# Redesigning a minibinder against a YlxP-like protein

The target was a YlxP-like protein from Nitrospirota.

Target sequence: MSERGAMLGLCTVELFLPNGHSLKEKRQILHSLKDRLRKLNVSVAEVGDQDLWQKALLGIACVSNERAHVTSVLDQALNVIRGVPTLEVLQSRIELL

Starting binder: MLEEYLEELKELAKNKSKRAQILVDVLEEEYANIVANGDKEDKKRADMLEEFKKKLIEIYKKS

Predicted structure:
């Protein structure tokens, strides 16, 4: 356990759902994705574009006392997202705090 | 109790930055999931949640 405390990483991901037809459909897709992401020991939430059926903004956070672990886990999260055929990643950003 | 602390964190993050607001939203969602899914795995996630809260308070409370 580090005397500096934990490192907090935030990955912000802008998603496009090209075949989105409703908010209900979007929420089902994101619910499944968020469940998969939580298996990586990250915290995840939809943090923007909640009223748009073809767009979503996700916040993904990881806390760890190892910087390399934080970046590795957030990269894994992005790879999971990129593997979802119903989504397209428009932009992503990783910030270490 | 934790709901009350989340509201205080929302107030603390208000007008700070978009990043601060995003972090509080993520924390709130994590808390809701722990409450909804309580089981043996919750200790690990509860520990992570507590560290997340501590870090947010450290970053934003003294501004």
């Amino acid at each position: 356990m580090s005397e500096r405390g934990a490192m907090l990483g935030l990955c912000t991901v802008e998603l496009f759902l090209p075949n989105g037809h409703s908010l209900k459909e979007k929420r089902q897709i994101l619910h499944s994705l968020k469940d998969r992401l939580r298996k990586l020991n990250v915290s995840v939430a939809e943090v923007g574009d909640q009223d748009l059926w073809q767009k979503a903004l996700l916040g993904i956070a990881c806390v760890s006392n190892e910087r390399a672990h934080v970046t590795s886990v957030l990269d894994q999260a992005l790879n999971v997202i990129r593997g979802v055929p119903t989504l397209e990643v428009l932009q992503s950003r990783i910030e270490l705090l | 109790m934790l709901e009350e602390y989340l509201e205080e964190l929302k107030e603390l993050a208000k007008n700070k930055s978009k990043r601060a607001q995003i972090l509080v939203d993520v924390l709130e969602e994590e808390y809701a999931n722990i409450v909804a899914n309580g089981d043996k795995e919750d200790k690990k996630r509860a520990d992570m949640l507590e560290e997340f809260k501590k870090k947010l308070i450290e970053i934003y409370k003294k501004s």

Binding was never measured: every structure and outcome here came from a computational prediction.

## Trial 1

The binder's glutamate 30 was changed to methionine and lysine 55 to arginine. Glu30 had hydrogen-bonded to target Ser43, while Lys55 had bonded to the target's Ala6 backbone and touched Leu8.

Predicted affinity decreased, so the starting design stayed. The variant could not be placed reliably on the target, leaving no contacts to explain the loss.

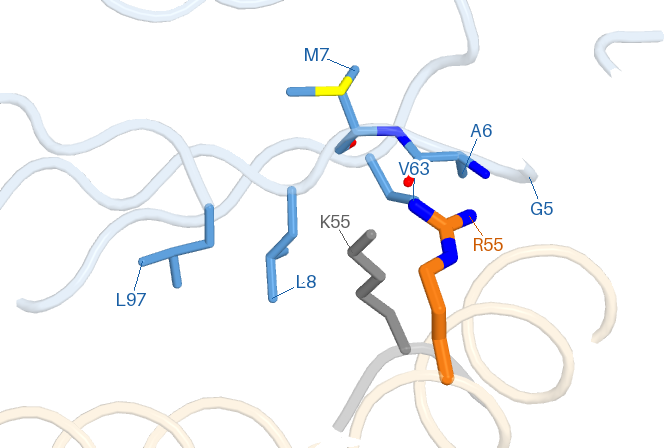
Lysine 55 to arginine, overlaid on the earlier pose, with the old side chain gray, the new one orange and target residues, including Ala6 and Leu8, blue. Dashes in these pictures mark polar contacts in a single prediction; the text counts only contacts that most of the models share.

## Trial 2

This trial changed glutamate 29 to glutamine, asparagine 33 to aspartate and phenylalanine 52 to valine. On the target, Glu29 had formed salt bridges with Lys34 and Arg38, Asn33 had grazed Arg38, and Phe52 had covered Leu8, Ser43 and Ala61.

The variant came out ahead in the prediction and was kept. Gln29 hydrogen-bonded to the target's Glu46 backbone, Asp33 paired with target Arg38, and Val52 met target Leu8, Ala61 and Val63. The relocated charge or the smaller hydrophobic side chain may have improved the fit.

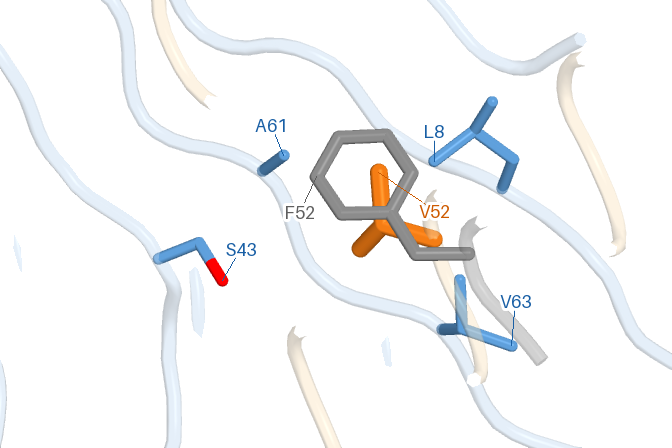
Phenylalanine 52 to valine, beside target Leu8, Ser43, Ala61 and Val63.

## Trial 3

Aspartate 25, which rested against target Val47, was changed to glutamate.

Predicted affinity decreased, and the change was dropped. Glu25 still touched Val47, so the longer acid apparently found no partner for its charge.

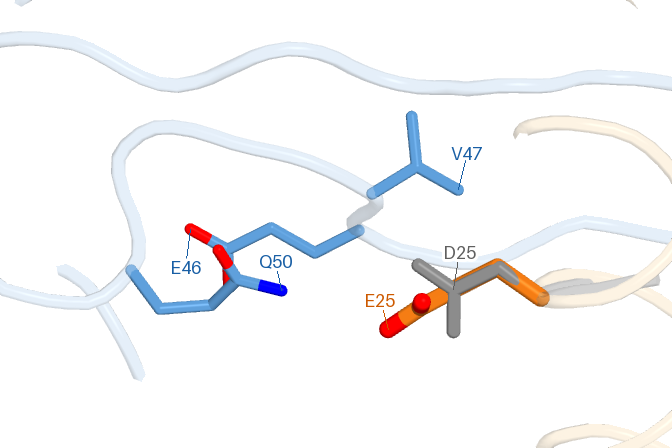
Aspartate 25 to glutamate, near target Glu46, Val47 and Gln50.

## Trial 4

Isoleucine 59, lying against target Leu8 and Leu97 from the binder's third helix, was changed to serine.

This came out far behind in the prediction. Ser59 made no lasting contact, and binder Met48 and Val52 also lost some packing. A small polar residue probably could not cover those leucines.

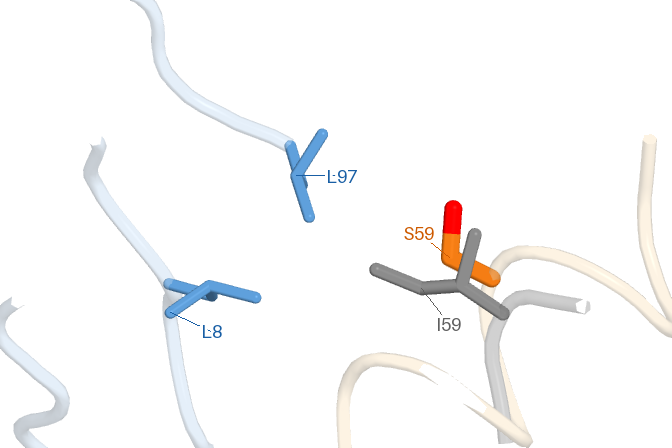
Isoleucine 59 to serine, beside target Leu8 and Leu97.

## Trial 5

Leucine 23 was changed to isoleucine and lysine 44 to histidine. Leu23 had touched target Leu8 and Leu10; Lys44 had only brushed target Asn41.

Predicted affinity held about level, and neither change was kept. Ile23 additionally reached target Leu97, while His44 made no stable contact. Packing lost elsewhere, at target Cys62 and Val63, may have offset any gain.

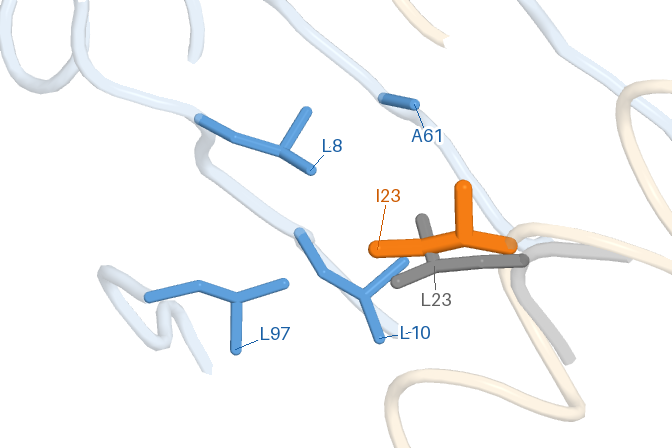
Leucine 23 to isoleucine, among target Leu8, Leu10 and Leu97.

## Trial 6

The changes were isoleucine 22 to leucine, aspartate 33 to proline and methionine 48 to leucine. On the target, Ile22 had contacted Leu10, Thr12 and Val47, Asp33 had paired with Arg38, and Met48 had touched Asn41, Val42, Cys62 and Val63.

Predicted affinity decreased sharply, with no dependable placement of the binder. Proline was a plausible cause, since it lacks the backbone hydrogen a helix needs and cannot form a salt bridge, but it was not tested alone.

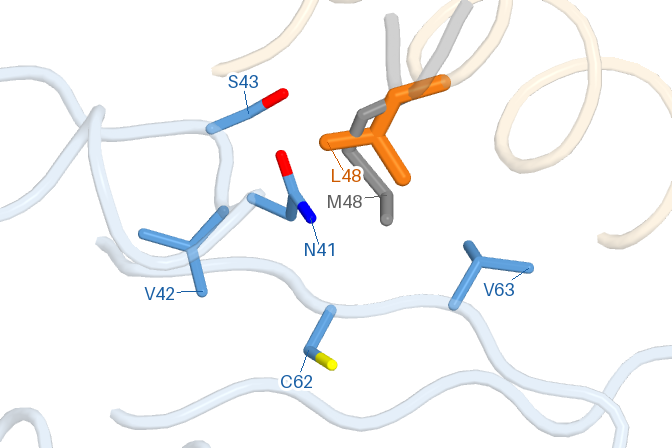
Methionine 48 to leucine, near target Asn41, Val42, Cys62 and Val63.

## Trial 7

Along the second helix, arginine 19 was changed to asparagine, leucine 23 to glutamine and glutamate 30 to arginine. Arg19 and Glu30 had formed salt bridges with target Glu95 and Arg38, respectively, and Leu23 had covered target Leu8 and Leu10.

The prediction put this variant far behind and left its position uncertain. Lost salt bridges, a polar group facing leucines and repulsion from target Arg38 could all have contributed.

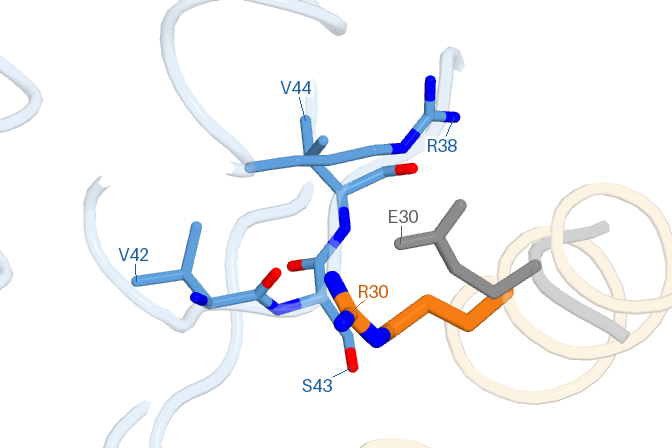
Glutamate 30 to arginine, overlaid on the earlier pose near target Arg38 and Ser43.

## Trial 8

Glutamate 30 was changed to methionine, glutamate 50 to arginine and lysine 55 to arginine. Glu30 had engaged target Arg38, Ser43 and Val44, and Lys55 target Ala6 and Leu8; Glu50 had no regular partner.

Predicted affinity increased, making this the best design so far. The binder shifted, with Met30 lying across target Leu8, Ser43, Ala61, Cys62 and Val63, a largely nonpolar surface that probably suited it. Arg55 hydrogen-bonded to the target backbone at Ala6 and Leu97, while Arg50 stayed unengaged. The same changes at 30 and 55 had lost in trial 1, so their effect seemed to depend on Arg50 or the changes from trial 2.

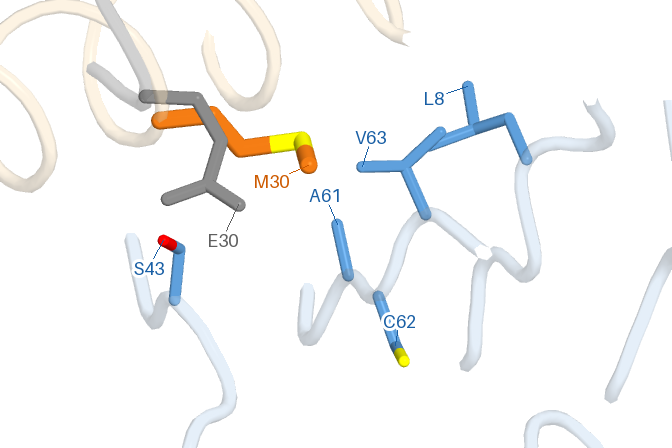
Glutamate 30 to methionine, with the old binder overlaid on the new pose, near target Ser43, Ala61 and Val63.

## Trial 9

Arginine 19 was changed to phenylalanine and methionine 48 to isoleucine. Arg19 had paired with target Glu95, and Met48 had touched target Ala6, Val63, Ser64 and Asn65.

A large decrease in predicted affinity followed, and no reliable complex emerged. Losing the salt bridge, or replacing flexible methionine with a branched side chain, may have been responsible.

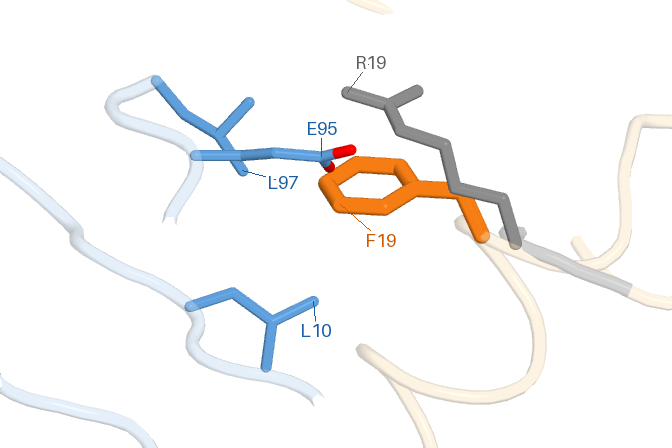
Arginine 19 to phenylalanine, near target Leu10, Glu95 and Leu97.

## Trial 10

This trial changed aspartate 25 to isoleucine and tyrosine 31 to methionine. Asp25 had touched target Val47, whereas Tyr31 had no lasting target contact.

The pair came out ahead in the prediction and was carried forward. Ile25 still met Val47, Met31 remained off the interface, and binder Leu49 reached target Val63. A hydrocarbon plausibly suited Val47 better than either acid, though Met31 may have contributed.

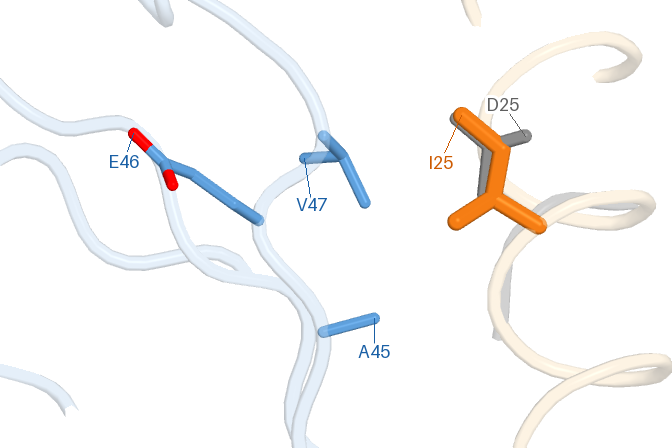
Aspartate 25 to isoleucine, beside target Ala45, Glu46 and Val47.

## Trial 11

Leucine 23 was changed to valine and valine 26 to threonine. Both had touched target Leu10, with Leu23 also meeting target Leu97 and Val26 target Gly59 and Ala61.

Predicted affinity barely moved, so both changes were set aside. Val23 lost Leu10 and Thr26 lost Ala61, but binder Leu27 gained target Leu8, perhaps compensating.

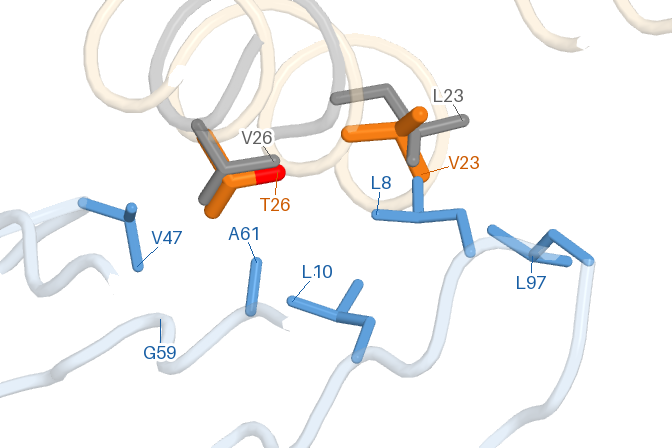
Valine 26 to threonine and leucine 23 to valine, near target Leu10, Ala61 and Leu97.

## Trial 12

Lysine 53, a third-helix residue without stable target contact, was changed to valine.

Predicted affinity increased, and Val53 was kept, although it too stayed off the target. Binder Leu27 and Val52 gained target Leu8 and Met7, respectively, while binder Met30 and Leu49 lost some packing. The effect was presumably indirect.

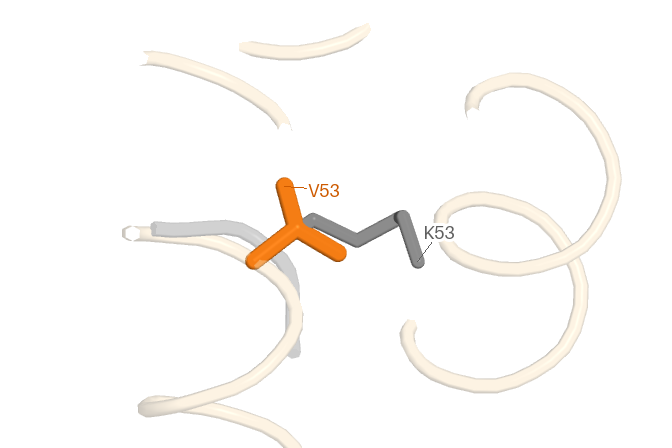
Lysine 53 to valine, with no target residue nearby.

## Trial 13

In the first helix, leucine 6 was changed to methionine and asparagine 15 to serine. Neither had consistently touched the target.

The prediction was roughly level with the best design so far, which stayed. The new residues also lay off the interface, possibly explaining the lack of effect.

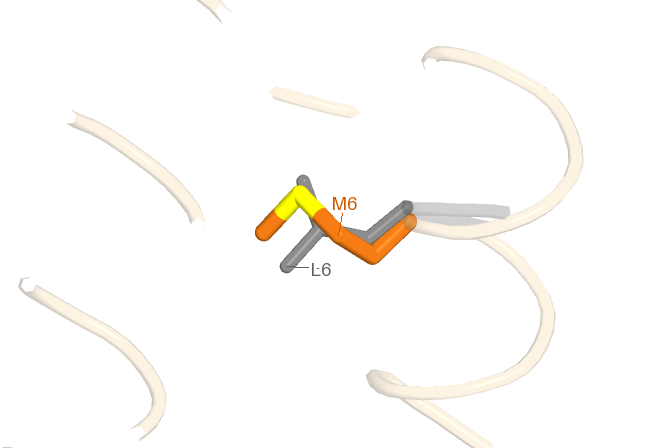
Leucine 6 to methionine, with no target residue nearby.

## Trial 14

Glycine 38, in a loop, was changed to proline, and aspartate 42, in the third helix, to asparagine. Both had lacked a lasting target partner.

This variant came out ahead in the prediction and was adopted. Neither new residue engaged the target, but binder Leu23 and Arg45 gained target Leu10 and Asn41, respectively. Proline may have stiffened the loop, though the changes were not separated.

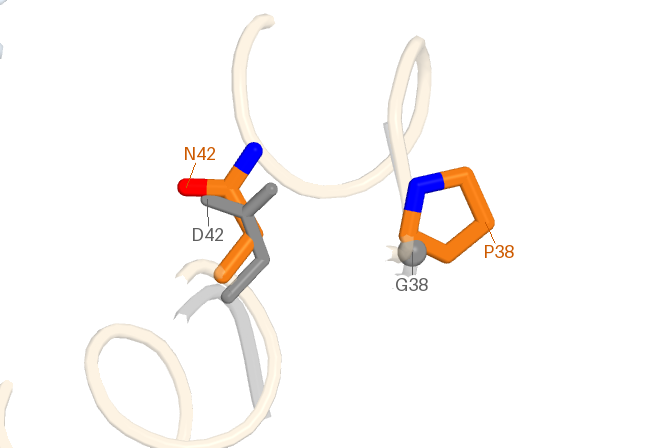
Glycine 38 to proline and aspartate 42 to asparagine, with no target residue nearby.

## Trial 15

Isoleucine 22 was changed to aspartate and leucine 23 to lysine. Ile22 had rested on target Val47, and Leu23 on target Leu10 and Leu97.

Predicted affinity decreased, and both changes were dropped. Those contacts persisted, and Lys23 added a salt bridge to target Glu95. Placing charges against nonpolar residues probably cost more than the bridge returned.

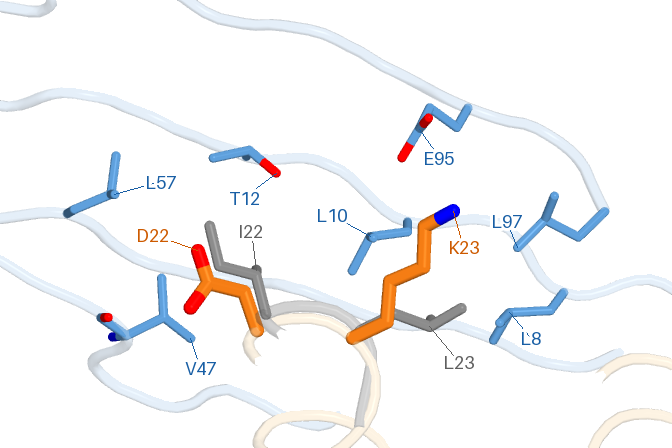
Leucine 23 to lysine and isoleucine 22 to aspartate, near target Leu10, Val47 and Glu95.

## Trial 16

Methionine 48, which touched target Ala6, Val63, Ser64 and Asn65, was changed to leucine.

Predicted affinity was essentially unchanged, and methionine stayed. Leu48 kept those partners except Asn65, while binder Arg45 lost target Asn41. Similar size and hydrophobicity likely made leucine an adequate substitute.

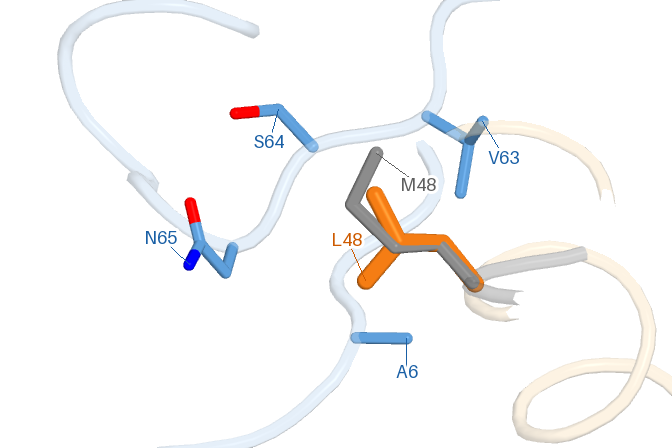
Methionine 48 to leucine, beside target Ala6, Val63, Ser64 and Asn65.

## What the predictions favored

The best design overall came from trial 14 and stood far ahead of the start, with a confidently predicted interface.

Final binder: MLEEYLEELKELAKNKSKRAQILVIVLEQMMADIVANPDKENKKRADMLREVVKRLIEIYKKS

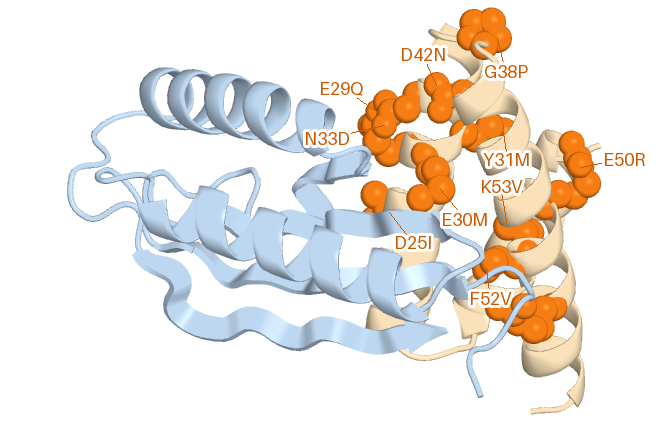
The final complex, with the target pale blue, the binder pale orange and side chains differing from the start as orange spheres.

The predictions favored nonpolar side chains covering the target's strands. From the binder's second helix, Ile22 and Ile25 met target Val47; Leu23, Val26 and Leu27 together covered target Leu8, Leu10 and Leu97; and Met30 reached target Ala61 and Val63. The third helix supplied methionine or leucine at 48 and a compact valine at 52. Polar binder residues served the edges: Arg19 lay against target Glu95, Asp33 hydrogen-bonded to target Ser43, and Arg55 bridged the target backbone at Ala6 and Leu97. Changes outside the interface, at binder position 53 and jointly at 38 and 42, also helped.

The predictions disfavored serine at binder position 59, glutamate at 25, and charged residues introduced together at 22 and 23. Combinations that replaced Arg19 or put proline in the second helix also came out far behind, although no single change could be blamed.